Mutating a minibinder against a bacterial HAD family hydrolase

The target is a bacterial HAD family hydrolase, with this sequence: MFLKPDYNLKSIYQIDLDELKAAGINALLFDLDSTLMGSKTGFYSQETLNWLEKVKKDFFIGVVSNNNNPEYIEKVCSCTDFPIVFEAHKPDTKVAKEFMNKHGITSETTCFVGDRPLTDVLCGKNLGCKTILVDSITADIEKPIVRFARKLERITIRR

The starting minibinder is: MSERERALARILAFLARMKREVQRMRYEVRRSEDGDEDLEEFLEEIYIILFALEFIVEDLIEEAQ

Structure prediction before any mutation:
């Protein structure tokens, strides 16, 4: 069966926080690379940080990353002041579920946000979260193999 | 089972086998002392491509039923 994210947006900034709050959402879980920061850059733009401060007013913020590189993980942790877990093996749900349990958040009130259908959207769907698909913030400079993989992933998305 | 369904089942089996092999390669590259990040990234995308094809073939099988 094709995937259907609950929202398909161009960027995290298009997320309607008031709508989510009215729907009873109190937590957002984000993918890291290409969703909150440029892929493997290891820093947040000031625009993203400003937006996250707005989100923190009403929502728990967590990050769920498949990354396993120790040096990169250390760099990201040094500039991240909200909960983050690595080696999540998305779309597998075990790590994300343990992370959610640790922080007292439940799938029914959580939104899972990411740029990859077969890891992020599928993981969120398998968890029972509301799902938001966003475009990659580095789509225009990505390697050809990444662009090709994204095109195929888009075929799995139901409009 | 129709010829169409038989062909789709064979394709799905091939994709599943290839995906398992690529996952094994990804694991081996991650553990490598050289830390070949370009190869690891390539294999990650190949894995996603195979996964997407499995998804598409599974949908085609469902349509045939």
């Amino acid at each position: 069966m094709f995937l259907k994210p609950d929202y398909n947006l161009k960027s995290i900034y298009q997320i309607d926080l008031d709508e989510l709050k009215a729907a009873g959402i109190n937590a957002l879980l984000f993918d890291l690379d290409s969703t909150l920061m440029g892929s493997k850059t290891g820093f947040y733009s000031q625009e993203t940080l400003n937006w996250l401060e707005k989100v923190k007013k009403d929502f728990f913020i967590g990050v769920v990353s498949n990354n396993n590189n120790p040096e990169y993980i250390e760099k990201v942790c040094s500039c991240t002041d909200f909960p983050i877990v690595f080696e999540a093996h998305k779309p597998d749900t075990k790590v994300a579920k343990e992370f959610m349990n640790k922080h007292g958040i439940t799938s029914e009130t959580t939104c899972f946000v990411g740029d990859r259908p077969l890891t992020d959207v599928l993981c969120g769907k398998n968890l029972g979260c509301k799902t938001i698909l966003v475009d990659s913030i580095t789509a225009d400079i990505e390697k050809p193999i990444v662009r090709f993989a994204r095109k195929l992933e888009r075929i799995t998305i139901r409009r | 089972m129709s010829e169409r369904e038989r062909a789709l089942a064979r394709i799905l089996a091939f994709l599943a086998r290839m995906k398992r092999e690529v996952q094994r390669m990804r694991y081996e590259v991650r553990r490598s002392e050289d830390g070949d990040e370009d190869l690891e990234e390539f294999l990650e995308e190949i894995y996603i491509i195979l996964f997407a094809l499995e998804f598409i073939v599974e949908d085609l099988i469902e349509e045939a039923q």

Nothing here is measured; every structure and every effect on binding is predicted.

1. We begin with p.Ile46Lys in the binder, and the prediction classes it as strongly affinity-reducing. Ile46, on the binder's second helix, only grazes the target's Ile145, yet with lysine there the binder cannot be placed reliably. Such a light contact hardly explains the loss, though a charge may be unwelcome beside a hydrophobic surface. The starting design remains our best so far, the incumbent.

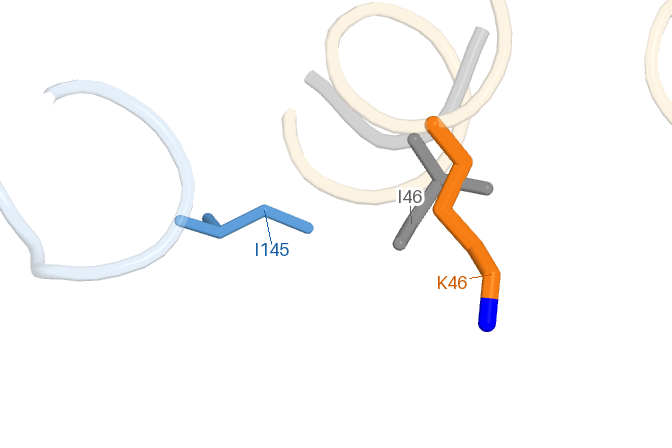
Binder mutation p.Ile46Lys beside target Ile145, with the old side chain gray, the new one orange and the target blue. Throughout, dashed lines are the polar contacts of just the one model drawn; only those that persist from model to model count as bonds in the text.

2. For p.Glu41Tyr, p.Ile49Trp, p.Ala52Val and p.Ile56Val, the predicted call is far worse. In the incumbent, Glu41 forms salt bridges with target Lys40 and Lys143, while Ile49, Ala52 and Ile56 lie along a target helix bearing Ile145, Phe148, Ala149, Leu152 and Ile155. The variant has no dependable pose, so lost charge pairing and crowding by tryptophan are only plausible causes.

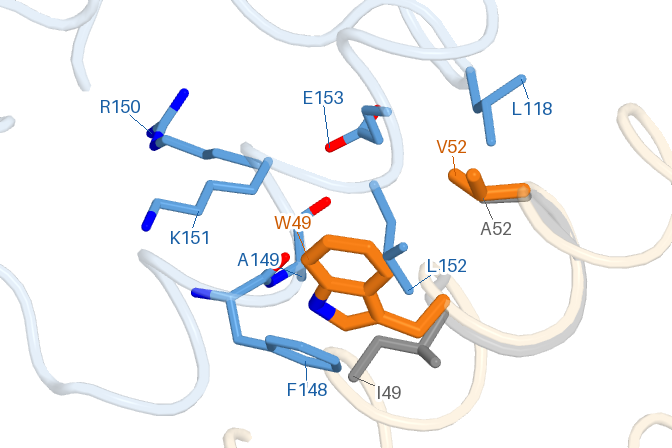
Mutations p.Ile49Trp and p.Ala52Val, laid onto the incumbent's pose, near target Leu118, Phe148, Ala149, Leu152 and Glu153.

3. With p.Glu37Asn, p.Phe42Met, p.Ile49Val and p.Phe51Leu in place, the binder is predicted to underperform the incumbent. Its residue 37 loses a hydrogen bond to target Asn69, and residues 42 and 49 both let go of target Ile145. Leu51 keeps target Leu118 but misses Pro91 and Leu122. The thinner interface probably outweighs a new hydrogen bond from binder Arg30 to target His89.

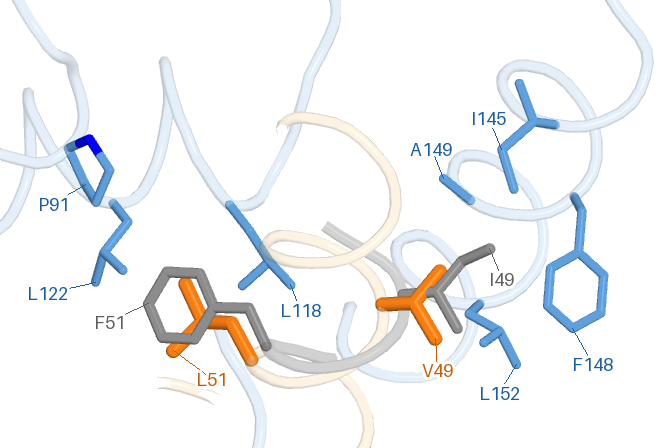
Mutations p.Ile49Val and p.Phe51Leu among target Pro91, Leu118, Leu122, Ile145 and Leu152.

4. The variant carrying p.Ile48Gln, p.Phe51Ile, p.Phe55Ile and p.Asp59Tyr shows greatly reduced predicted binding. The incumbent's Ile48 rests against target Glu153, its Phe51 against target Pro91, Leu118 and Leu122, and its Phe55 and Asp59 against the target's N-terminal segment. No trustworthy complex emerges once all four change, and we cannot single out a culprit.

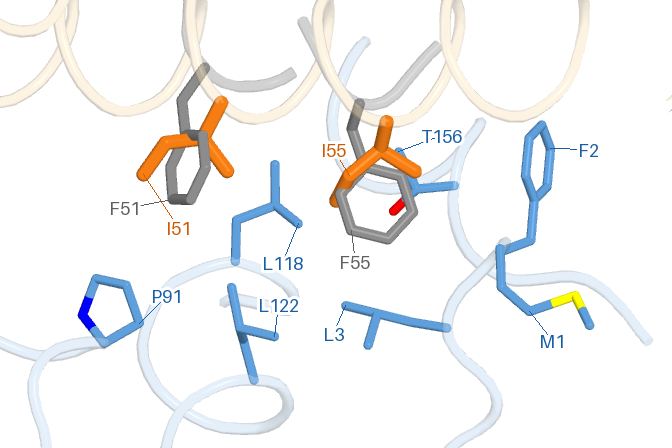
Mutations p.Phe55Ile and p.Phe51Ile with target Met1, Phe2, Leu3, Pro91, Leu118, Leu122 and Thr156.

5. The next mutant combines p.Arg30Thr, p.Ala52Ile, p.Asp59Phe and p.Glu62Asn; its computed classification is strongly affinity-reducing. The original residues meet target Asn68, Leu152, Phe2 and the backbone of Met1, respectively. The new pose is too uncertain to read, but isoleucine may be too bulky where the binder's small Ala52 faces the target helix.

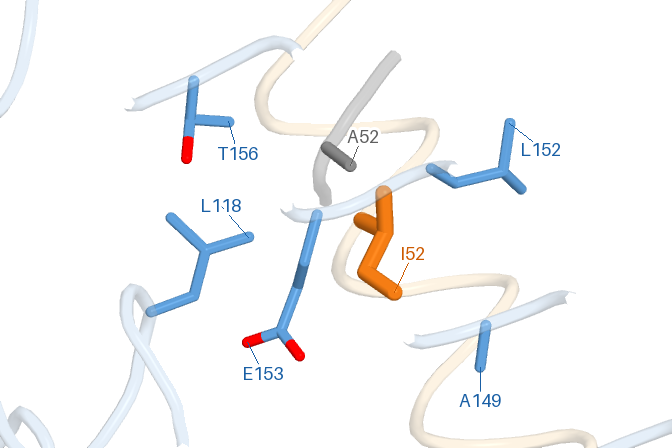
Mutation p.Ala52Ile among target Leu118, Ala149, Leu152, Glu153 and Thr156.

6. For p.Phe55Val, the predicted call is better. The binder's Phe55 touches target Met1, Phe2, Leu3, Leu118 and Thr156, whereas valine keeps only Phe2 and Thr156. Binder Glu37 and Glu62 also lose their hydrogen bonds to the target, and Phe51 leaves target Pro91. These losses do not explain a gain; perhaps valine lets the helix settle more comfortably. This variant becomes the incumbent.

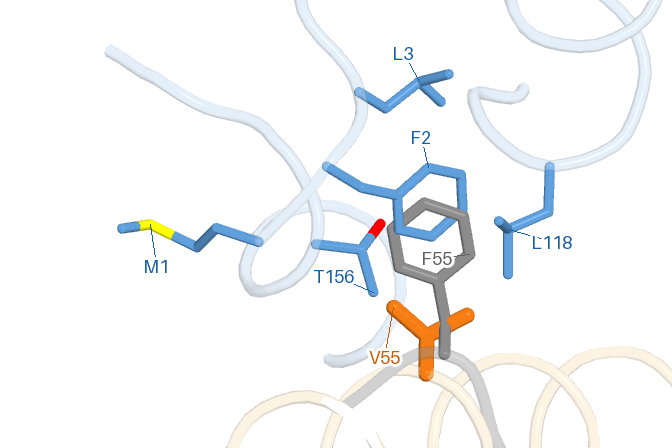
Mutation p.Phe55Val with target Met1, Phe2, Leu3, Leu118 and Thr156.

7. With p.Ile49Val, p.Ala52Arg, p.Leu53Met and p.Val55Ala, the binder is expected to fall far short of the incumbent. Its residues 49 and 55 shrink where they meet the target's helix and Phe2, while a long, charged arginine replaces the alanine facing target Leu152. Leu53 has no persistent contact to lose. Either shrinkage or crowding could hurt, but there is no reliable pose to inspect.

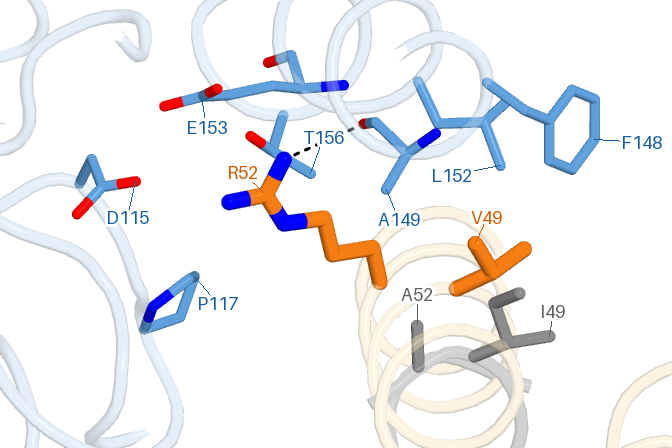
Mutations p.Ala52Arg and p.Ile49Val near target Phe148, Ala149, Leu152, Glu153 and Thr156.

8. The p.Tyr27Arg variant shows essentially unchanged predicted binding. Position 27 is on the binder's first helix, and neither side chain holds a lasting contact with the target. Binder Arg30 slips away from target Asn68 at no evident cost, which suggests that this contact contributes little. We keep the incumbent.

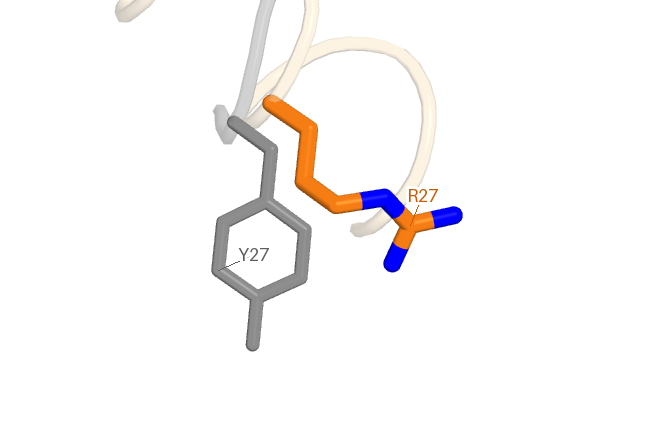
Mutation p.Tyr27Arg, with no target residue near enough to draw.

9. Together, p.Glu40Met, p.Ile48Val, p.Phe51Leu and p.Val55Thr are classed as affinity-reducing in the prediction. The binder's Met40 cannot keep the hydrogen bond to target Asn68. Its Val48 retains target Glu153 but loses Leu118, and its Leu51 again misses target Leu122. Thr55 preserves valine's contacts, and binder Glu37 now touches target Asn69. Shorter hydrophobic reach and the missing hydrogen bond are both reasonable suspects.

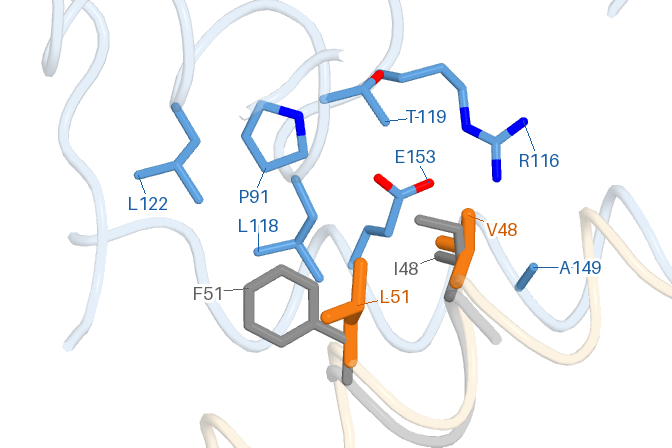
Mutations p.Ile48Val and p.Phe51Leu near target Pro91, Leu118, Leu122 and Glu153.

10. For p.Asp38Asn, p.Phe51Tyr, p.Ala52Gly and p.Ile56Thr, the computed call is far worse. The binder's Asp38 only brushes target Lys143, but residues 51 and 56 acquire hydroxyl groups where they face target Leu118, Leu122 and Ile155. Glycine removes the methyl group against target Leu152 and tends to destabilize helices. These changes may spoil the hydrophobic face, although no credible pose is available to show it.

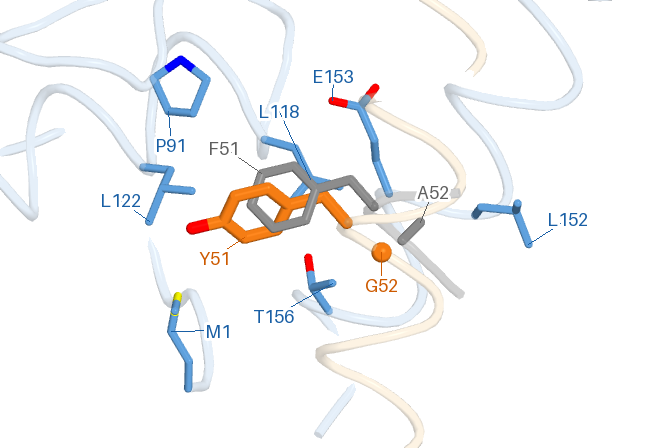
Mutations p.Phe51Tyr and p.Ala52Gly near target Pro91, Leu118, Leu122 and Leu152.

11. With p.Arg30Glu, p.Leu39Tyr, p.Glu41Asp and p.Asp59Glu in place, the binder is predicted to outbind the incumbent. Its longer Glu59 rests on target Phe2, where aspartate only skimmed Met1. The rest looks less helpful: Asp41 keeps the salt bridge to target Lys40 but not Lys143, Glu30 trades target Asn68 for a like charge near Glu87, and Tyr39 makes no regular contact. Binder Glu45 also leaves target Ala149. The contacts give no clear explanation, and all four mutations pass together into the new incumbent.

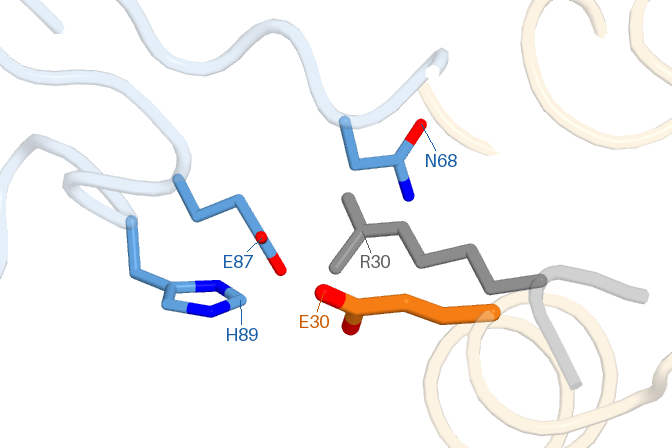
Mutation p.Arg30Glu with target Asn68, Glu87 and His89.

12. The variant with p.Glu37Leu, p.Glu45Val, p.Ile49Met and p.Glu59Met shows sharply reduced modelled binding. In the incumbent, Glu37 pairs with target Lys40 and hydrogen-bonds to Asn69, while Glu45 pairs with target Arg116. Nonpolar side chains can do neither job, which may account for the loss. However, the residues facing target Phe148 and Phe2 change too, and the variant's placement is unresolved.

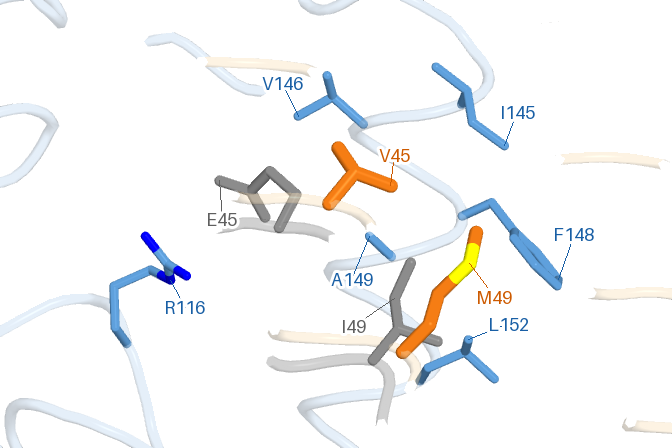
Mutations p.Ile49Met and p.Glu45Val with target Arg116, Ile145, Val146, Phe148, Ala149 and Leu152.

13. Now p.Tyr27Arg returns on the current incumbent; its predicted classification is affinity-neutral. As before, neither tyrosine nor arginine engages the target consistently. Even with the charge reversed at nearby binder position 30, an extra positive charge here seems to offer nothing, and Tyr27 stays.

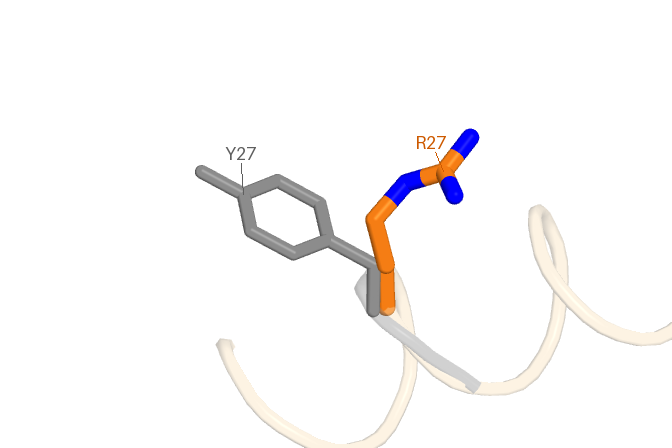
Mutation p.Tyr27Arg, with no target residue within drawing range.

14. For p.Glu40Pro, p.Ile46Leu, p.Phe51Leu and p.Ile56Phe, the predicted call is far worse. The binder's Phe56 extends beyond target Ile155 to Phe2, Leu152 and Thr156, and binder Glu37, Glu44 and Tyr47 gain contacts too. But the hydrogen bond from position 40 to target Asn68 goes, and binder residues 46, 51 and 53 lose target Ile145, Leu122 and Leu152, respectively. Proline may also strain the helix. New contacts evidently need not make up for old ones.

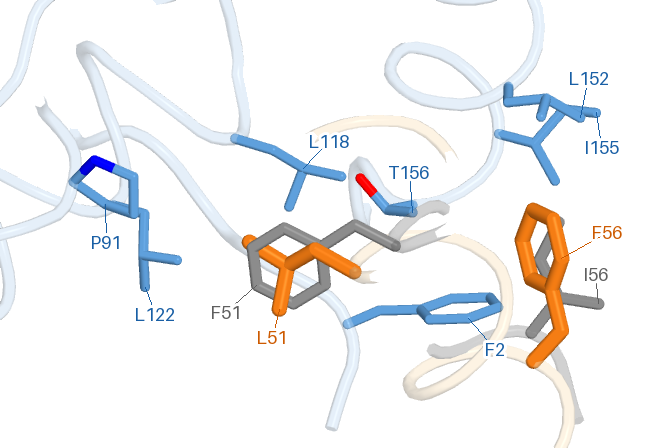
Mutations p.Ile56Phe and p.Phe51Leu near target Phe2, Leu118, Leu122, Leu152, Ile155 and Thr156.

15. With p.Asp38Glu in place, the binder is expected to match the incumbent. Aspartate scarcely reaches target Lys143, while glutamate, one methylene longer, forms a salt bridge with it. Such a pair may repay little more than the cost of shedding water and ordering flexible side chains. The mutation is not carried forward.

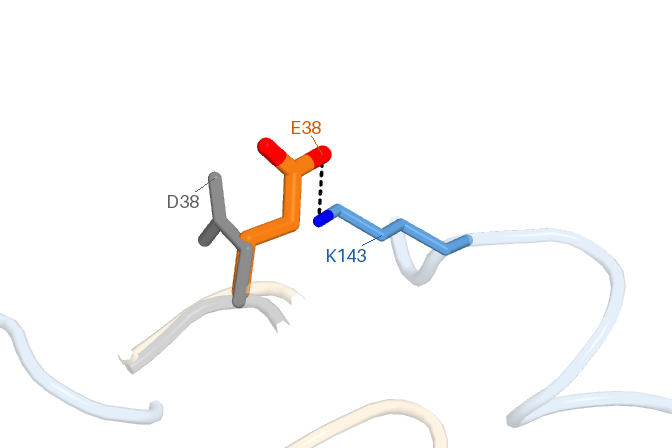
Mutation p.Asp38Glu beside target Lys143.

16. The p.Ala16Thr variant shows about the same predicted binding. This site on the binder's first helix has no stable target contact with either residue. Elsewhere, binder Ile48 picks up target Leu118 and binder Ile56 picks up target Phe2, but these additions bring no clear benefit, so the incumbent stands.

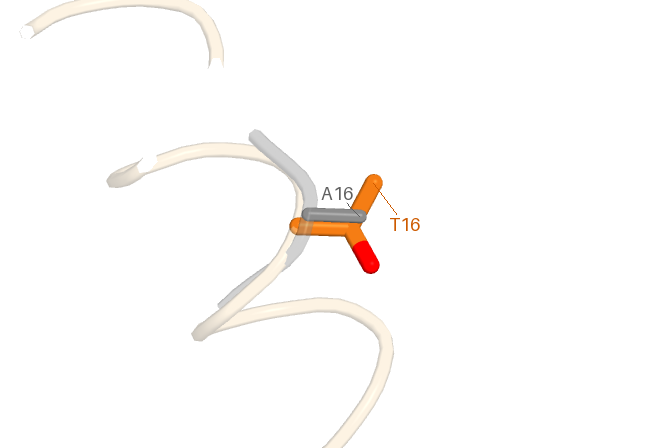
Mutation p.Ala16Thr, with no target residue close enough to appear.

17. The mutant bearing p.Glu30Thr, p.Glu40Thr, p.Glu45Phe and p.Ala52Met is computed to be strongly affinity-reducing. The pose shifts: binder Phe45 lies along the target helix without the salt bridge to target Arg116, and residue 52 moves from target Leu152 to Ile155 and Thr156. Binder Thr30 and Tyr27 gain hydrogen bonds around target Asn68, but position 40 loses its own. The salt bridges to target Lys40 also break, and binder Ile49 leaves target Ile145. The original charge pairs and the small alanine may help hold the helix in register.

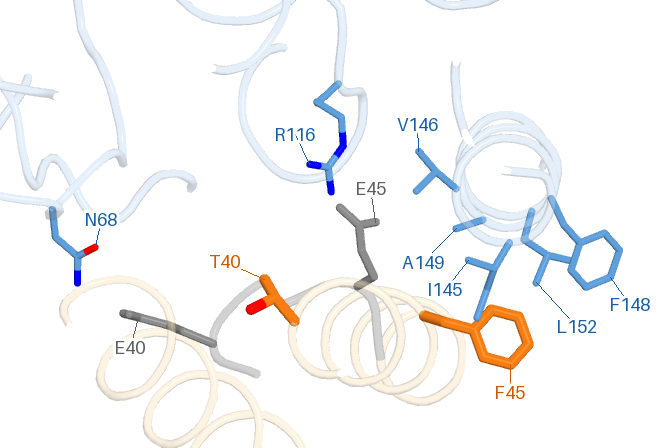
Mutations p.Glu45Phe and p.Glu40Thr near target Asn68, Arg116, Ile145, Phe148 and Leu152.

18. For p.Asp34Glu, the predicted call is no appreciable difference. The residue sits in the loop between the binder's helices and has no sustained target contact before or after. Keeping the charge and adding a methylene presumably changes little there, and we retain Asp34.

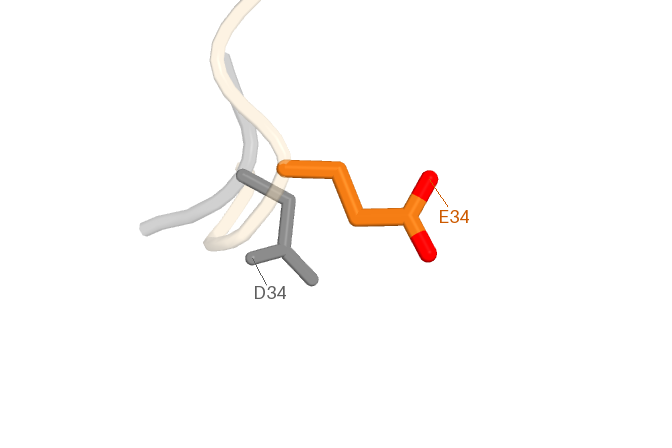
Mutation p.Asp34Glu, with no target residue near enough to show.

19. With p.Phe42Leu in place, the binder is predicted to roughly equal the incumbent. Its Phe42 leans on target Ile145, whereas leucine makes only glancing contact. The ring seems dispensable, perhaps because binder Glu45, Ile46 and Ile49 also cover that target residue. The incumbent is unchanged.

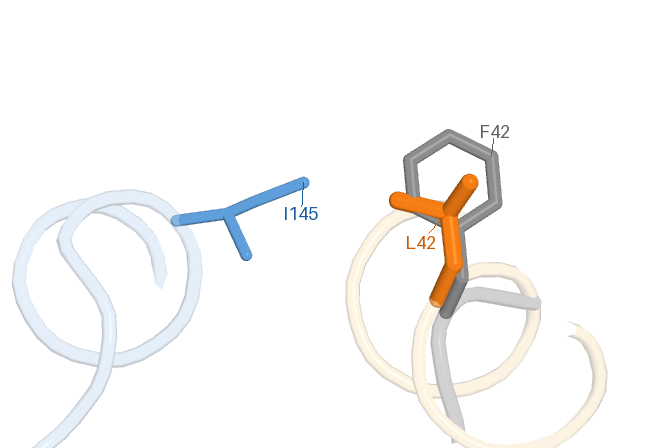
Mutation p.Phe42Leu beside target Ile145.

The best design overall is the incumbent from trial 11, carrying p.Arg30Glu, p.Leu39Tyr, p.Glu41Asp, p.Phe55Val and p.Asp59Glu. It is predicted to bind better than the starting design, and its interface is modelled with confidence.

Its sequence is: MSERERALARILAFLARMKREVQRMRYEVERSEDGDEDYEDFLEEIYIILFALEVIVEELIEEAQ

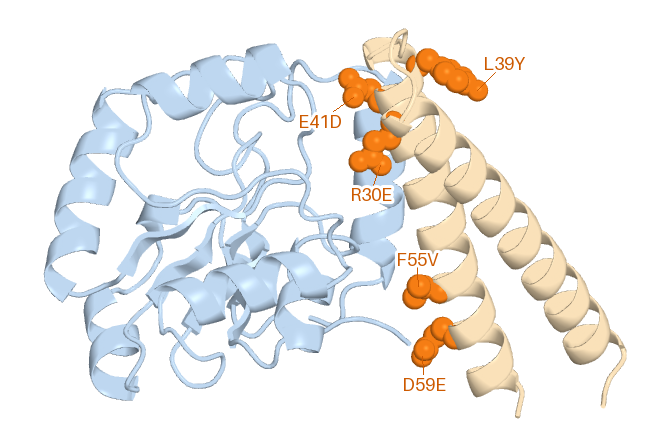
The whole final complex, with the target pale blue, the binder pale orange and side chains that differ from the start as orange spheres.

So what does this target want? The predictions favor a binder helix with a hydrophobic face against the target helix from Ile145 to Thr156. Binder Ile46 and Ile49 cover target Ile145, with Ile49 also reaching Phe148, Ala149 and Leu152. Binder Ala52 and Leu53 meet target Leu152, while binder Ile48 and Ile56 meet target Glu153 and Ile155. Phenylalanine at binder position 51 reaches target Leu122, which leucine repeatedly misses. At position 55 valine is favored over phenylalanine, the only gain traced to a single mutation.

Around that face, the predictions favor acidic binder residues: Glu37 and Asp41 for target Lys40, Glu45 for target Arg116, Glu40 for target Asn68, and Glu59 lying against target Phe2. Their individual worth is uncertain, since they change only in groups. The single mutations tried at binder positions 16, 27, 34, 38 and 42 make little predicted difference.

The predictions argue directly against lysine at binder position 46. More tentatively, because the evidence comes from combined mutations, they argue against replacing the binder's Ile49, Phe51 or small Ala52, removing its acids at 40 and 45, and putting proline or glycine into the binding helix.